# Fitting a nanobody to a helical surface of mixed chemistry

How can a binder cover hydrophobic side chains without stranding the charged groups beside them? The helical site on this target, a DUF2521 domain-containing protein from Bacillaceae, mixes aromatic and aliphatic residues with carboxylates, which are costly to take out of water. All structures and binding outcomes here come from computer prediction, not from measurement.

Target sequence: MNNVVDFQAYQQRNWDQFRERAVHWLDPAEYQTYYQEMVSWVLARANWYERYLVEEALFETLLDGFCMGLEASRRYKDAEKGEKREQAAAVFKQHYLKLADESVRRYSGKYHLFHILDEWTYLSIQIVLDDCICRWFEKGFREGMLRKKRKQW

Starting nanobody: QVQLQESGGGLVQPGGSLRLSCAASGLTYDLYAQSWYRQAPGKERELVATTTSVGGSTQYADSVKGRFTISRDNAKNTVSLQMNSLKPEDTAVYYCNLFILEDGGPTRYWGQGTQVTVSS

Numbering is sequential along each chain and follows no antibody scheme. Each trial edits the parent, the best nanobody so far, and is compared with it.

## CDR2 and its neighbors along the target helix

What do Y32L and V54I do, given that Y32 in CDR1 grazes target I127 and V54 in CDR2 rests on target D130, D131 and C134? They bring a large predicted loss. The variant cannot be placed reliably on the target, so no contacts are available to explain it.

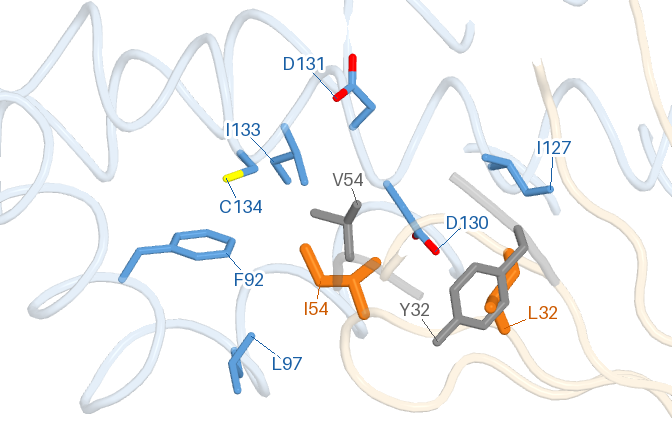
V54I and Y32L near target I127, D130, D131 and C134, with old side chains in gray, new ones in orange and target residues in blue. Here and below, any dashes link polar atoms that lie close in one sampled model; the text goes by what most predictions agree on, which may be fewer bonds.

What if V54I is paired with L101F, replacing a CDR3 leucine that lies against target W41, S124 and I127? Predicted binding is weaker. The phenylalanine also reaches target M38 and V128, but binder I54 keeps only target D130, to which binder G55 and G56 lose their backbone hydrogen bonds. Disturbing CDR2 may cost more than the added packing returns.

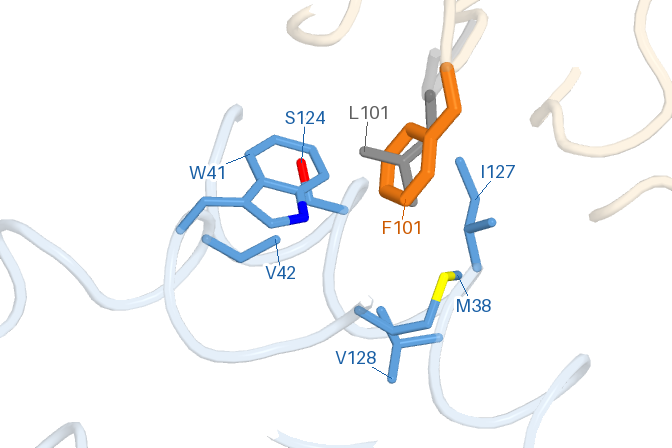
L101F among target M38, W41, S124, I127 and V128.

How do the polar edits L31N and V54T fare, where binder L31 covers target I127 and D131, and binder V54 covers target D130, D131 and C134? The variant ranks far lower, with no dependable binding geometry. Lost hydrophobic packing is a plausible cause, though the two edits cannot be separated.

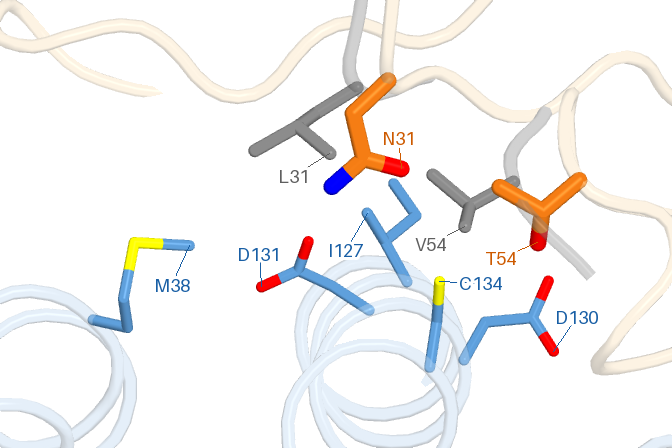
L31N and V54T, laid onto the parent's pose, near target I127, D130, D131 and C134.

The backbone of binder G56 hydrogen-bonds to target D130, and binder F99 sits among target W120, L123, S124 and I127. What follows from G56T with F99A? The pair is predicted to impair binding severely, and the pose becomes uncertain. Alanine probably leaves a gap where the ring was, and threonine may restrict a turn that glycine allows.

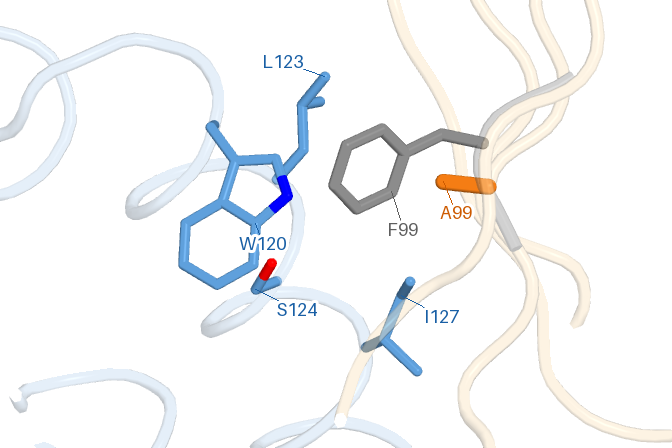
F99A beside target W120, L123, S124 and I127.

What about T50Q and R108N, which replace a threonine touching target L123 and an arginine salt-bridged to target E119? This is computed to be highly unfavorable, and no trustworthy complex emerges. Crowding by the longer glutamine, loss of the charge pair, or both could be responsible.

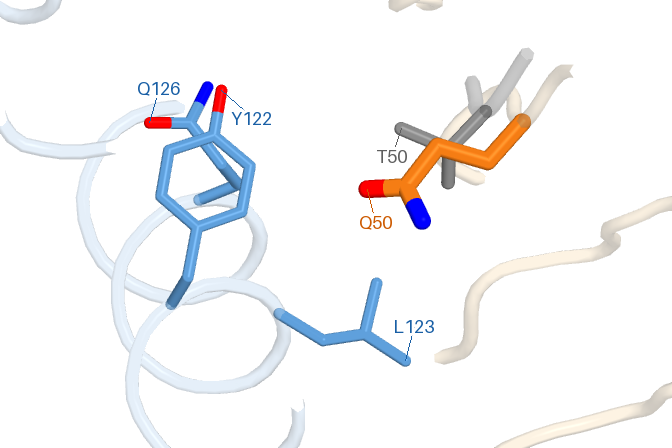
T50Q near target Y122, L123 and Q126.

## The CDR3 tip and target W41

In CDR3, D103 has no lasting contact and G105 only brushes target W41. How does the design respond to D103P and G105S? There is a predicted gain, and this variant becomes the parent. The proline settles against target M38 and W41, the serine makes no consistent contact, and binder L31 slips off target I127. Proline may supply nonpolar surface and stiffen the loop, but neither edit is tested alone.

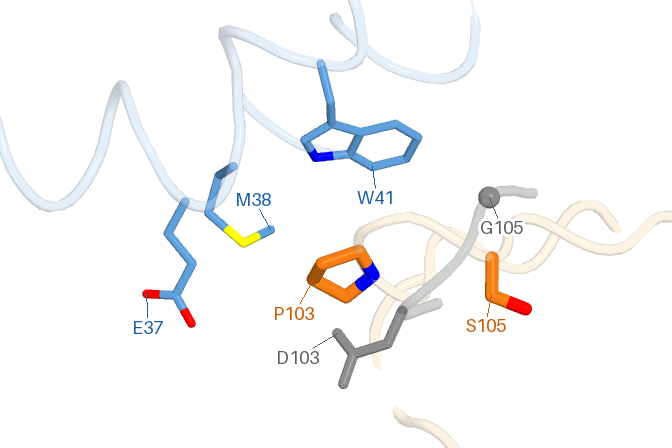
D103P and G105S beside target E37, M38 and W41.

## The surface around target L123, I127 and D130

In this parent, binder Y32 still grazes target I127, while binder V54 leans on target C134. Where do Y32N and V54L rank? Lower than the parent. The asparagine stays marginal, the leucine trades target C134 for D130 and D131, and binder L31 regains target I127. Valine may fit best here, since isoleucine, threonine and leucine all accompany losses, though always with a second edit.

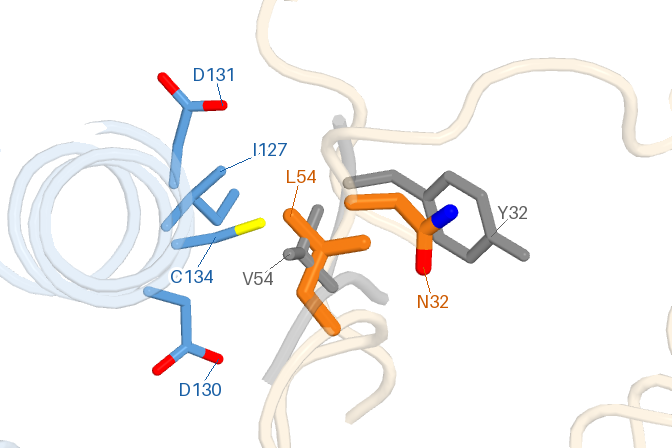
V54L and Y32N near target I127, D130, D131 and C134.

Binder L31 touches target D131, while binder T52 lies against target Q126, I127 and D130 and hydrogen-bonds to the last. What comes of L31I with T52G? Predicted binding is much weaker. The isoleucine reaches target I127 and D131, and binder V54 and L101 pick up target F92 and V42, respectively. Glycine, however, hardly meets target D130, and losing the threonine's hydroxyl and packing likely outweighs those additions.

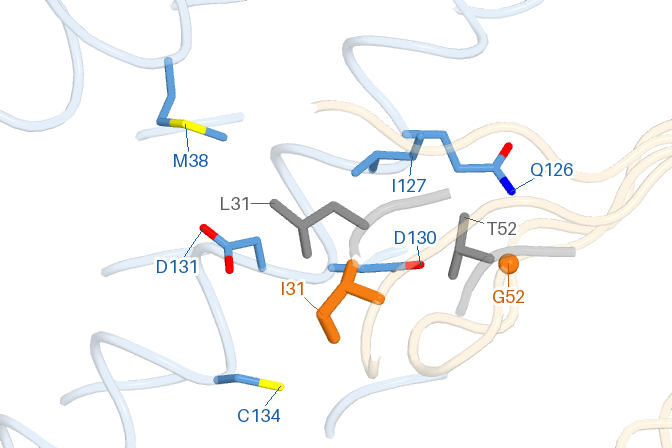
L31I and T52G near target Q126, I127, D130 and D131.

What happens when L31T and L101F replace the leucine on target D131 and the leucine on target W41, S124 and I127? The result is a large predicted loss. The threonine merely skims target I127, while the phenylalanine adds target M38, V42 and V128. Weaker CDR1 packing may be the cause, although the ring could contribute, as both variants carrying it rank lower despite its wider reach.

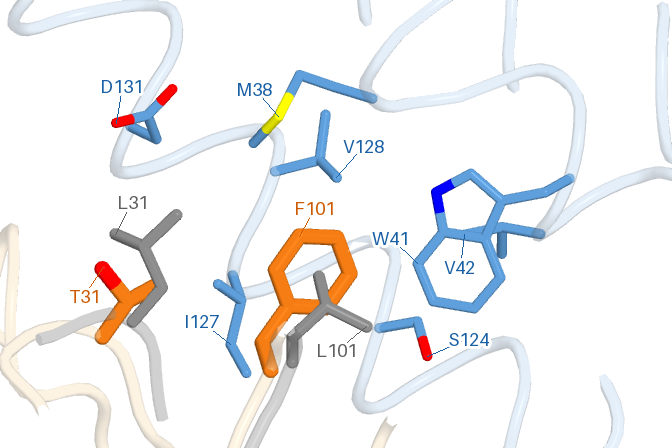
L101F and L31T among target M38, W41, V42, I127, V128 and D131.

Binder S35 and G104 make only glancing contact with target L123 and W41, respectively. What is the effect of S35H and G104N? They are computed to be strongly unfavorable, leaving no reliable pose to explain why. One possibility is that a lightly touching residue still has little room to grow.

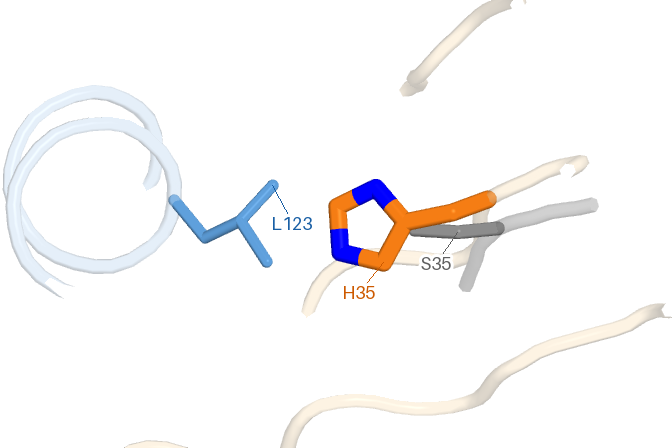
S35H beside target L123.

How do T52N and L101T fare, replacing the threonine bonded to target D130 and the leucine spanning target W41, S124 and I127? The design ranks far lower and finds no convincing placement. Asparagine, like glycine, may fail to reproduce threonine's bonding geometry, while a short polar residue probably covers the tryptophan and isoleucine less well than leucine.

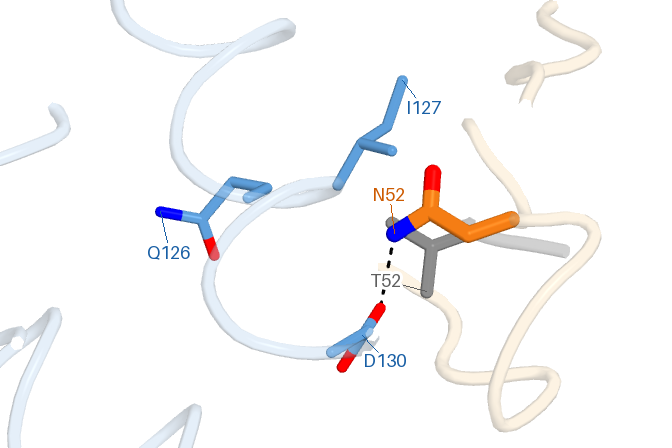
T52N near target Q126, I127 and D130.

Binder G55 lightly touches target D101 and D130, and binder E102 grazes target W41. What do G55T and E102S bring? They are predicted to improve binding greatly, and both pass into the new parent. The threonine nestles against target A100, D101 and D130, hydrogen-bonding to D130 through both backbone and side chain. The backbones of binder S53 and V54 also bond to that aspartate, and binder S57 bonds to the backbone of target D101, although binder T52 leaves target I127.

A carboxylate surrounded by donors is compensated for the water it loses, which likely explains the gain. The new serine still only grazes target W41, but removing a negative charge near an acidic surface could also help.

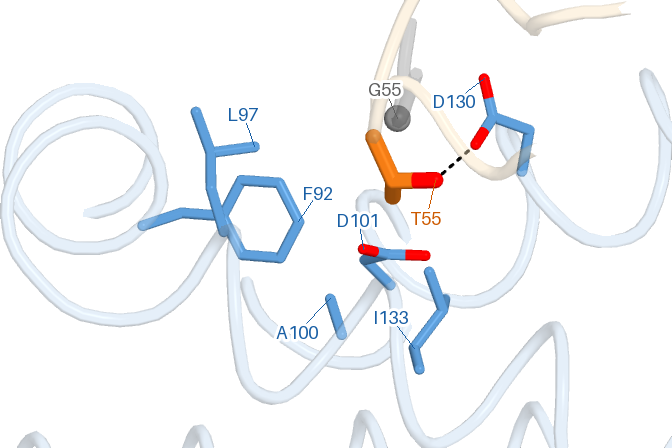
G55T among target L97, A100, D101, D130 and I133.

What do the arginines of T50R and S53R do, when binder T50 rests on target L123 and the backbone of binder S53 bonds to target D130? They produce a large predicted loss. Binder R50 still meets target L123, but binder R53 loses the hydrogen bond. Binder Y37 and T52 stop packing against target E119 and Q126, respectively, and binder S57 loses its bond to the target backbone. The bulky side chains seem to disrupt the fit, despite their complementary charge.

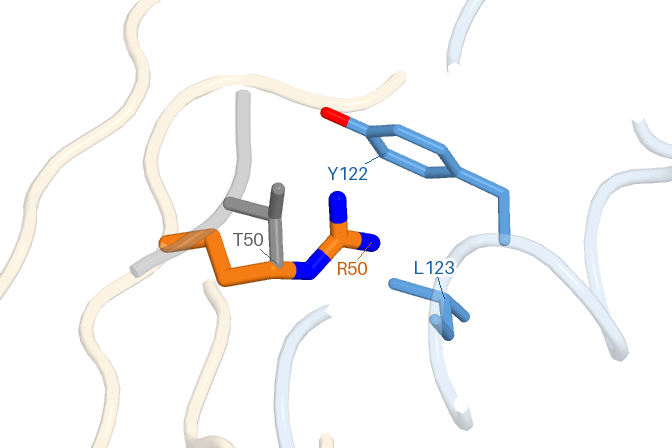
T50R beside target Y122 and L123.

## CDR3 at target E119 and W120

Binder G104 brushes target W41, while binder R108 forms a salt bridge with target E119 and lies against W120. How do G104A and R108Q compare with the parent? Predicted binding is about unchanged, and the parent is kept. The alanine remains a glancing contact and the glutamine holds none steadily. The salt bridge thus appears dispensable, which hints that T50Q mattered more in the earlier loss with R108N.

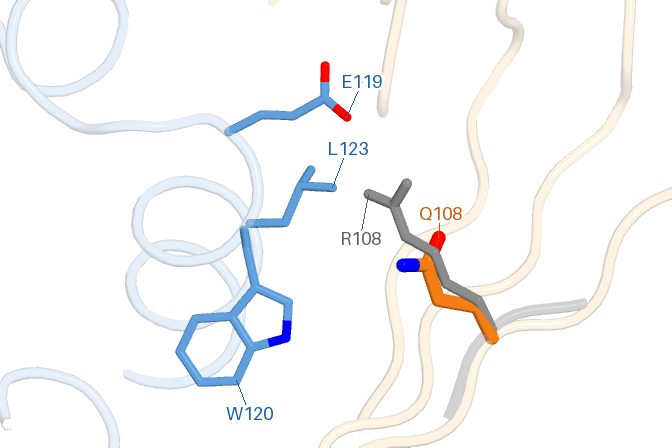
R108Q near target E119, W120 and L123.

What follows from F99R and P103I, replacing the ring among target W120, L123, S124 and I127 and a proline that now only skims target E37, M38 and W41? Predicted binding is far weaker. The arginine keeps contact with target W120 and hydrogen-bonds to its backbone and to target S124, but gives up L123 and I127. The new isoleucine finds no stable contact. As with F99A, lost hydrophobic coverage is a likely cause, though removing proline may also loosen the loop.

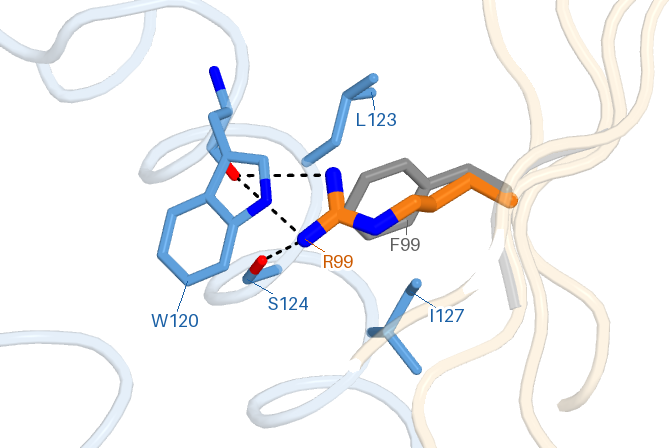
F99R among target W120, L123, S124 and I127.

## The whole interface

The best design carries G55T, E102S, D103P and G105S. It ranks far higher than the start, and its interface is predicted with confidence.

Final sequence: QVQLQESGGGLVQPGGSLRLSCAASGLTYDLYAQSWYRQAPGKERELVATTTSVTGSTQYADSVKGRFTISRDNAKNTVSLQMNSLKPEDTAVYYCNLFILSPGSPTRYWGQGTQVTVSS

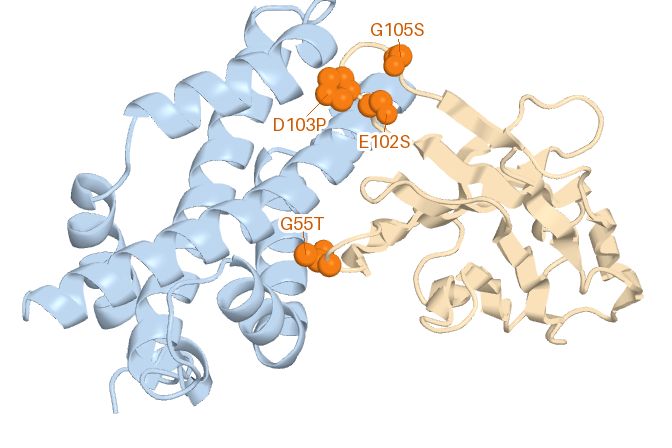
The final complex, with the target in pale blue, the binder in pale orange and side chains that differ from the start as orange spheres.

The predictions favor a compact CDR2 that surrounds target D130 with hydrogen-bond donors: threonines at binder positions 52 and 55, backbone groups from 53 to 55, and S57 reaching across to target D101. Beside this network they favor well-fitted nonpolar residues, with binder F99 and L101 covering target W41, W120, L123 and I127, binder L31 and V54 near target D131 and C134, and a CDR3 tip that has proline and lacks acidic residues.

The predictions disfavor long side chains at binder positions 50 and 53, small or polar replacements for the hydrophobic contacts, and extra packing that comes with a disturbed CDR2, while the salt bridge to target E119 seems optional. Because the edits all come in pairs, each of these preferences remains an inference.